# Nanobody substitutions at the surface of an MTTase N-terminal domain

The target is the MTTase N-terminal domain of tRNA-2-methylthio-N(6)-dimethylallyladenosine synthase from Aquifex aeolicus.

Target sequence: KKFFIKTFGCQMNFNDSERIRGLLKTIGYEQTDNWEEADLIILNTCTIREKPDQKVLSHLGEYKKIKEKNPKALIAVAGCLAQRTGWELVKKAPVIDIMFSSFNMHQLPELINQAQA

Starting nanobody, numbered sequentially: EVQLVESGGGVVQPGGSLRLSCAASGFTFKDYDMSWVRQAPGKGPEWVSSISGKTLYQMYADSVKGRFTISRDNSKNTLYLQMNSLRPEDTALYYCAKDIPLGKSFDRSSQGTLVTVSS

Predicted structure:
Amino acid sequence: KKFFIKTFGCQMNFNDSERIRGLLKTIGYEQTDNWEEADLIILNTCTIREKPDQKVLSHLGEYKKIKEKNPKALIAVAGCLAQRTGWELVKKAPVIDIMFSSFNMHQLPELINQAQA
Amino acid sequence: EVQLVESGGGVVQPGGSLRLSCAASGFTFKDYDMSWVRQAPGKGPEWVSSISGKTLYQMYADSVKGRFTISRDNSKNTLYLQMNSLRPEDTALYYCAKDIPLGKSFDRSSQGTLVTVSS
């Protein structure tokens, strides 16, 4: 299985992306640079405003097309900030299958299992 | 008829751990966000944690962040709260709720489970 990760913005997000890569490799995923080949797409974003970043929404609109060719592909969003903003994003963008923060990043393998069930 | 049944409460020493369960029936559990709320003696209800039904996104009150973990098992229609590093101020009646409370009035539809943290 392959994963694609898009990392936005801040220093903490780049560190978190390395941890995410490590976790995914331990469960048998290989990184791809082409989102169209991925079984898992991760947007690792730092959302600090009251509302979801328009760049995040725009990328979700692009990446959701993977489900036309691979209906089992998962889309995950990682957020490093404000819980309320993350909650609003998951309600506004139903294409998101998994959302997690740096706080519960270690749960990612379990979250993937639950999303696939 | 919607039913929520909490269990797992008890008396523990400071620093101890408890795992609460909330068995749900009468609705499509996986379609609903779920919350834990607590009410300490003589105080109003306090939101503790929420988890979304679809994305399993988790939110925590600042007072419990890093110590409590919310989870759910949609195959068993069960919501959980793992409470670690318990403090005397965590003493309260804990109950689960369908959806996320808006921070005003919490209409409790269940009996809850009592957690007492004392030496």

All structures and all effects of substitutions described here are computational predictions, not measurements.

## The surface around target W87

Round 1 changes the binder from L to M at position 56 and Y to T at position 57, with a predicted loss. Originally, L56 rests against target L111 and Q114, while Y57 covers target Q83, G86, W87 and M99. The variant cannot be placed reliably, perhaps because threonine fills less space than an aromatic ring, although either substitution could be responsible.

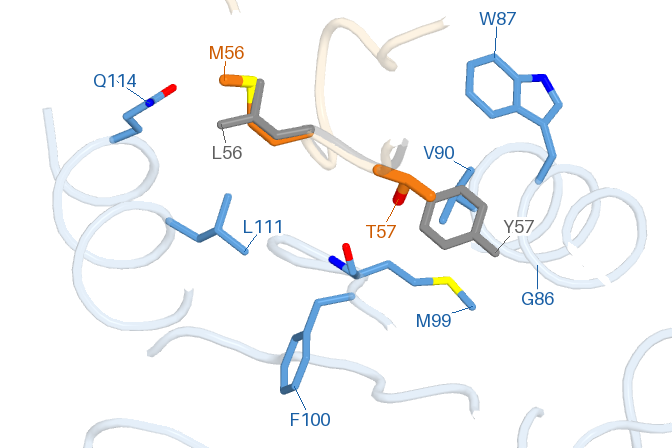
L to M at position 56 and Y to T at position 57, overlaid on the earlier pose, with old side chains gray, new ones orange, and target residues including W87 and L111 blue. Only one of the repeated predictions is pictured each time, with dashes for its possible hydrogen bonds; the text follows the consensus of the predictions, so the two can differ.

In round 2, S to V at position 52 also gives a predicted loss. Binder S52 lies against target W87, and with valine no dependable binding mode emerges. A branched side chain may be too wide for this spot beside the indole ring.

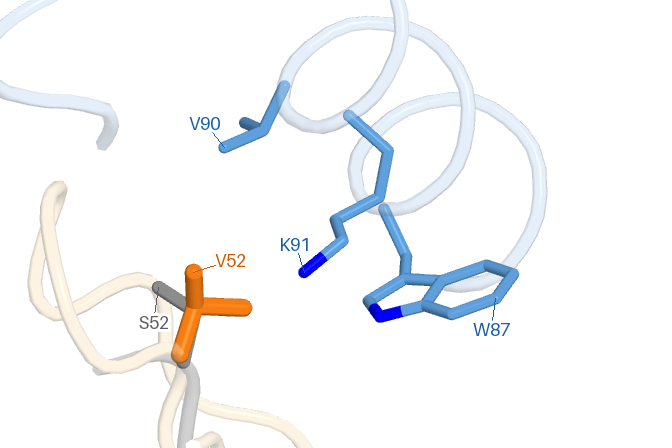
S to V at position 52, beside target W87, V90 and K91.

Round 3 pairs T to K at position 55 with Y to F at position 57, for a predicted loss. Binder T55 nestles among target V90, I96, D97 and I98, where a long, charged lysine may fit poorly. Phenylalanine also removes a hydroxyl, and the variant's uncertain placement leaves the cause open.

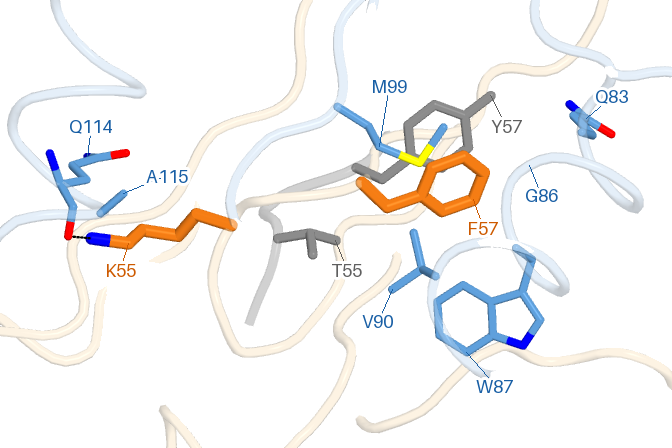
T to K at position 55 and Y to F at position 57, near target W87, V90 and M99.

Round 4, S to A at position 52 with M to V at position 59, yields a predicted gain and becomes the baseline. Both positions still touch target W87, and position 59 still meets target Q83. Compact nonpolar groups plausibly suit the tryptophan, but the unchanged partners do not reveal which substitution helps.

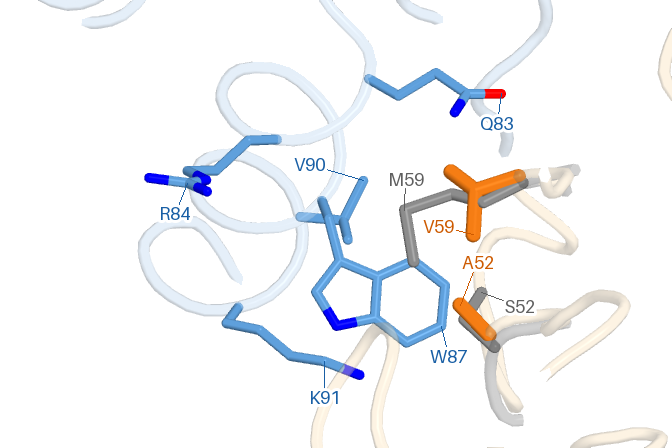
S to A at position 52 and M to V at position 59, with target Q83 and W87.

## Binder position 52 and the facing helix

Round 5 introduces A to Y at position 52 and L to Q at position 102, and the predicted loss is large. Both baseline residues offer nonpolar surface to target W87, whereas the variant finds no convincing fit. Crowding by tyrosine and the polarity of glutamine are both possible causes.

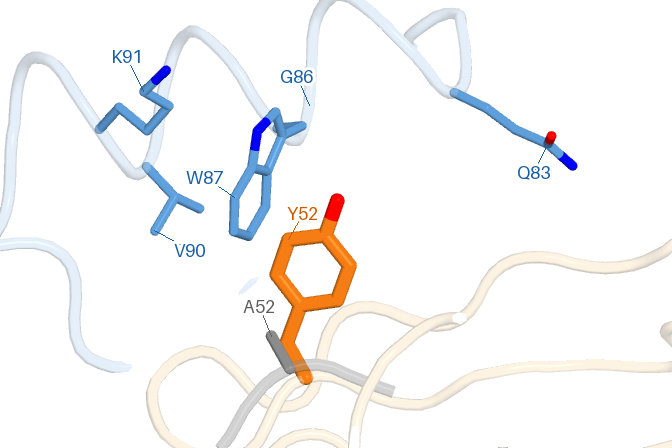
A to Y at position 52, facing target W87, V90 and K91.

In round 6, I to L at position 51 and A to L at position 52 produce another large predicted loss. Binder I51 only grazes target W87, while A52 sits against it. The new complex is too uncertain to interpret, but branching at position 52 is again a suspect.

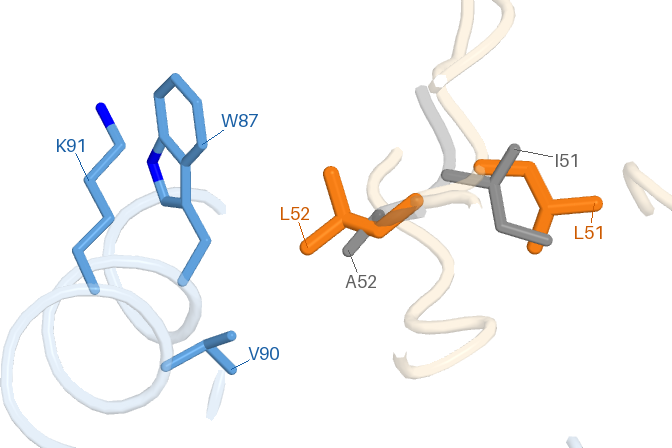
I to L at position 51 and A to L at position 52, near target W87 and V90.

Round 7 combines A to M at position 52 with T to H at position 55, giving a predicted loss. Methionine, perhaps because it is flexible, is accommodated against target W87, V90 and K91. Histidine hydrogen-bonds to the backbone of target I96, but lacks threonine's contact with target I98 and its backbone bond to M99. Binder R72 also loses its bond to target Q114.

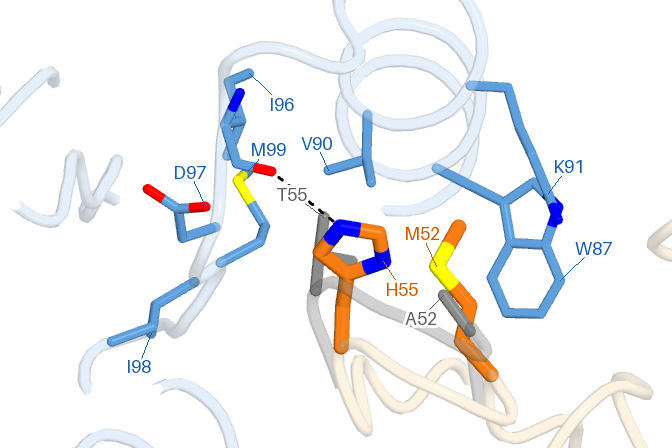
A to M at position 52 and T to H at position 55, with target W87 and I96 through M99.

## The binder's second hypervariable loop and its flanks

Round 8 makes I to F at position 51 and Q to L at position 58, a predicted gain that is carried forward. Neither new side chain does more than brush the target, and a hydrogen bond to target Q107 disappears. Their neighbours shift, however: binder T55 leaves target D97 and trades its bond to the M99 backbone for one to the I96 backbone. Binder L56 gains backbone pairing with target D97 and contact with I98, so the benefit may be indirect.

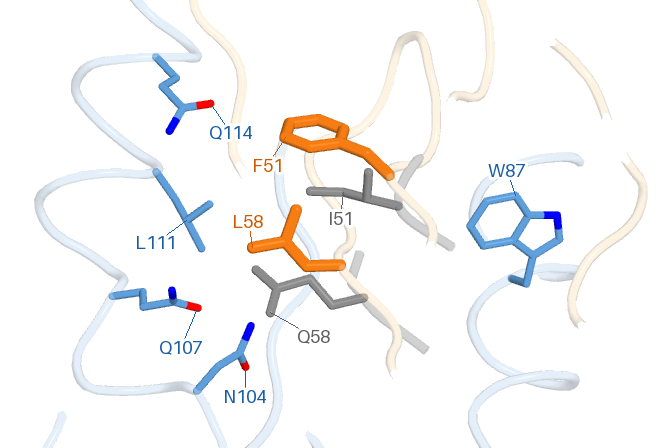
I to F at position 51 and Q to L at position 58, near target W87, Q107 and Q114.

For round 9, D to F at position 33 and L to Y at position 56 bring a large predicted loss. Phenylalanine cannot reproduce the salt bridge from binder D33 to target K91, and tyrosine may overfill the space among target I98, L111, Q114 and A115. No trustworthy arrangement remains to distinguish these explanations.

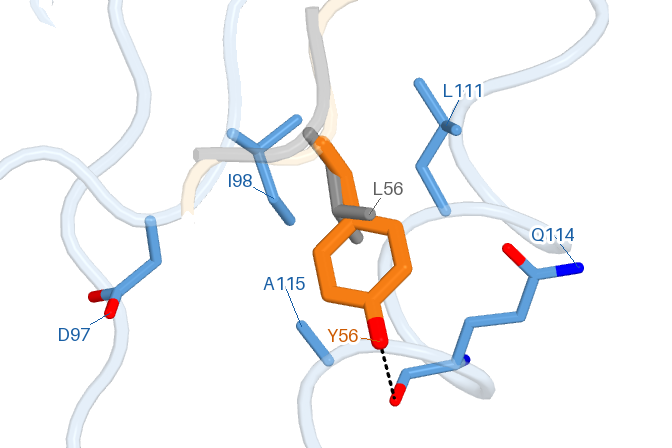
L to Y at position 56, among target I98, L111, Q114 and A115.

Round 10 reverts V to M at position 59, and a large predicted loss follows. Valine contacts target Q83 and W87, while the methionine variant has no settled placement. Methionine fits here in the starting design, so its cost probably depends on the surrounding sequence.

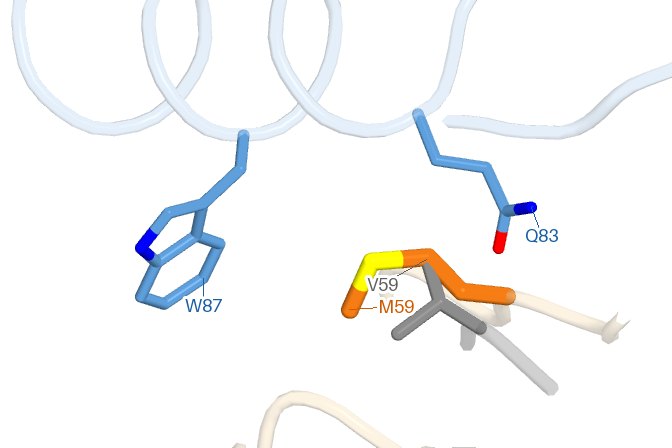
V to M at position 59, beside target Q83 and W87.

In round 11, F to I at position 51 accompanies Y to F at position 57, again with a large predicted loss. F57 retains much of the ring's packing but cannot make the baseline tyrosine's hydrogen bond to the backbone of target Q83. The bonds to target I96 and D97 acquired in round 8 also vanish, so both substitutions may contribute.

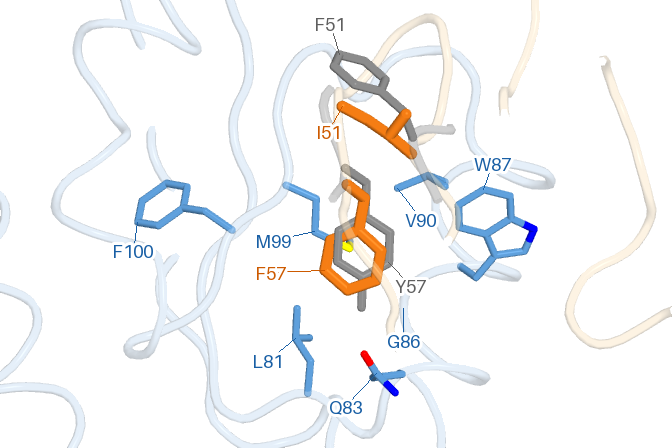
F to I at position 51 and Y to F at position 57, with target Q83, W87 and M99.

## Along the target strand at I98 and M99

Round 12 tests L to G at position 56 and Y to W at position 57, resulting in a predicted loss. Tryptophan keeps the bond to target Q83 and reaches target L81, F100 and S101. Glycine, however, gives up leucine's packing and its backbone pairing with target D97 and M99, which the broader aromatic contact apparently does not offset.

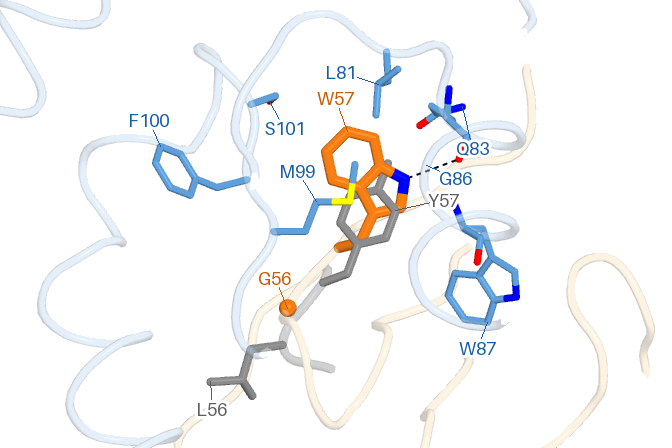
L to G at position 56 and Y to W at position 57, near target Q83, M99 and F100.

With Y to H at position 57 and L to M at position 102, round 13 shows a large predicted loss. In the baseline both residues touch target W87, and binder L102 also meets target R84. The variant's orientation is unresolved; a smaller, more polar ring may replace tyrosine poorly, though methionine could share the blame.

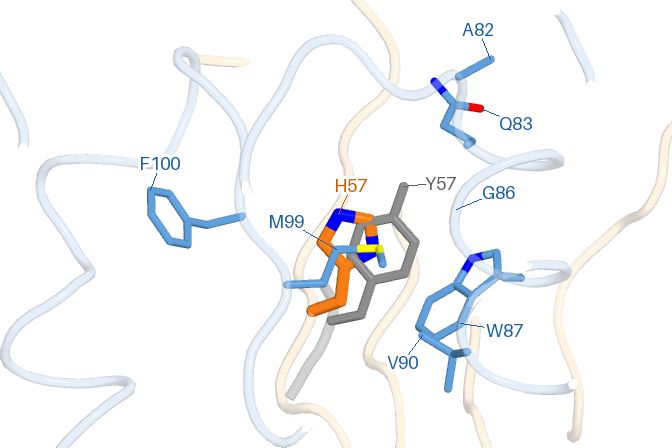
Y to H at position 57, surrounded by target Q83, G86, W87 and M99.

Round 14 changes only L to I at position 56, and its predicted gain sets a new baseline. Isoleucine preserves the backbone pairing with target D97 and M99 and the packing against I98, L111, Q114 and A115, while binder T55 regains contact with target D97. Beta-branched residues favor extended backbones, which may steady this pairing.

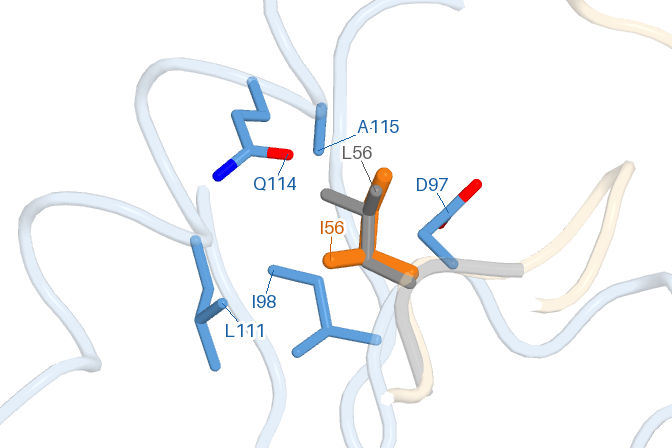
L to I at position 56, alongside target D97, I98 and L111.

## The helix face at target Q83 and R84

In round 15, V to A at position 59 and L to Y at position 102 lead to a predicted loss. Alanine still touches target Q83 and W87. Tyrosine hydrogen-bonds to target Q83, but leucine's backbone bond to target R84 is gone, and binder Y60 parts from target F103. These losses may outweigh the new bond.

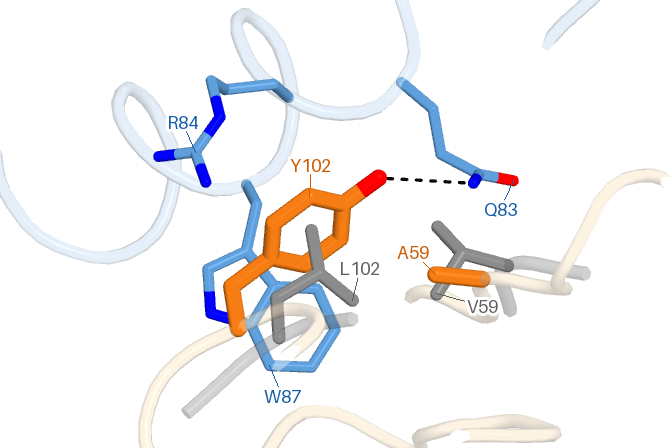
V to A at position 59 and L to Y at position 102, facing target Q83, R84 and W87.

Round 16 couples V to M at position 59 with L to F at position 102; the prediction is essentially unchanged, and the baseline stands. Both new residues contact target Q83 and W87. Binder D33, S50 and A52 cease packing against that tryptophan, although D33 now hydrogen-bonds to it. Unlike in round 10, methionine is tolerated, possibly because of binder F102 or I56.

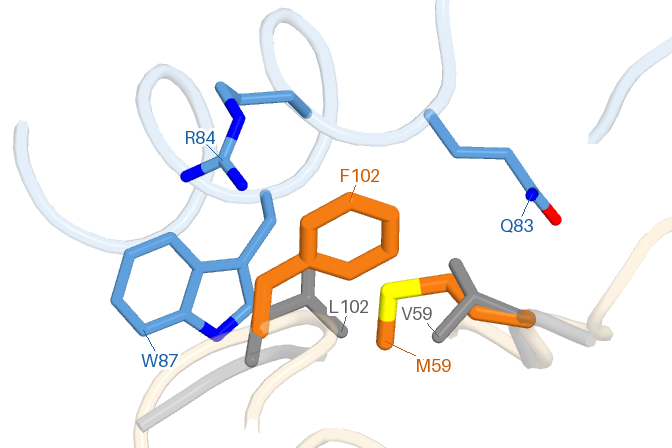
V to M at position 59 and L to F at position 102, against target Q83, R84 and W87.

## The interface as a whole

The best design comes from round 14 and represents a large predicted gain over the start. It carries F51, A52, I56, L58 and V59, and its interface is modelled with confidence.

Final sequence: EVQLVESGGGVVQPGGSLRLSCAASGFTFKDYDMSWVRQAPGKGPEWVSSFAGKTIYLVYADSVKGRFTISRDNSKNTLYLQMNSLRPEDTALYYCAKDIPLGKSFDRSSQGTLVTVSS

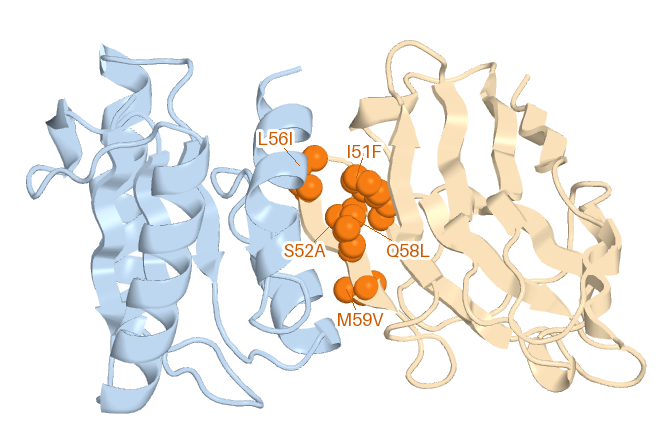
The final complex, with the target pale blue, the binder pale orange and side chains that differ from the start as orange spheres.

The predictions favor a binder that surrounds target W87 and pairs with the backbone from target I96 to M99. Around the tryptophan, they favor small binder residues at positions 50 and 52, compact valine at 59, a nonpolar side chain at 102, and aspartate at 33 opposite target K91. Along the strand, the preferred binder residues are threonine at 55, isoleucine at 56 and tyrosine at 57, whose hydroxyl can reach the backbone of target Q83. Binder Y60 and K65 add contact with target F103, while the binder's F51 and L58 pair appears to help indirectly.

Designs are expected to fare worse with bulk or branching at position 52, large polar residues at 55, glycine or tyrosine at 56, or replacements for tyrosine at 57. Apart from valine at 52, these cautions rest on paired substitutions and are correspondingly tentative.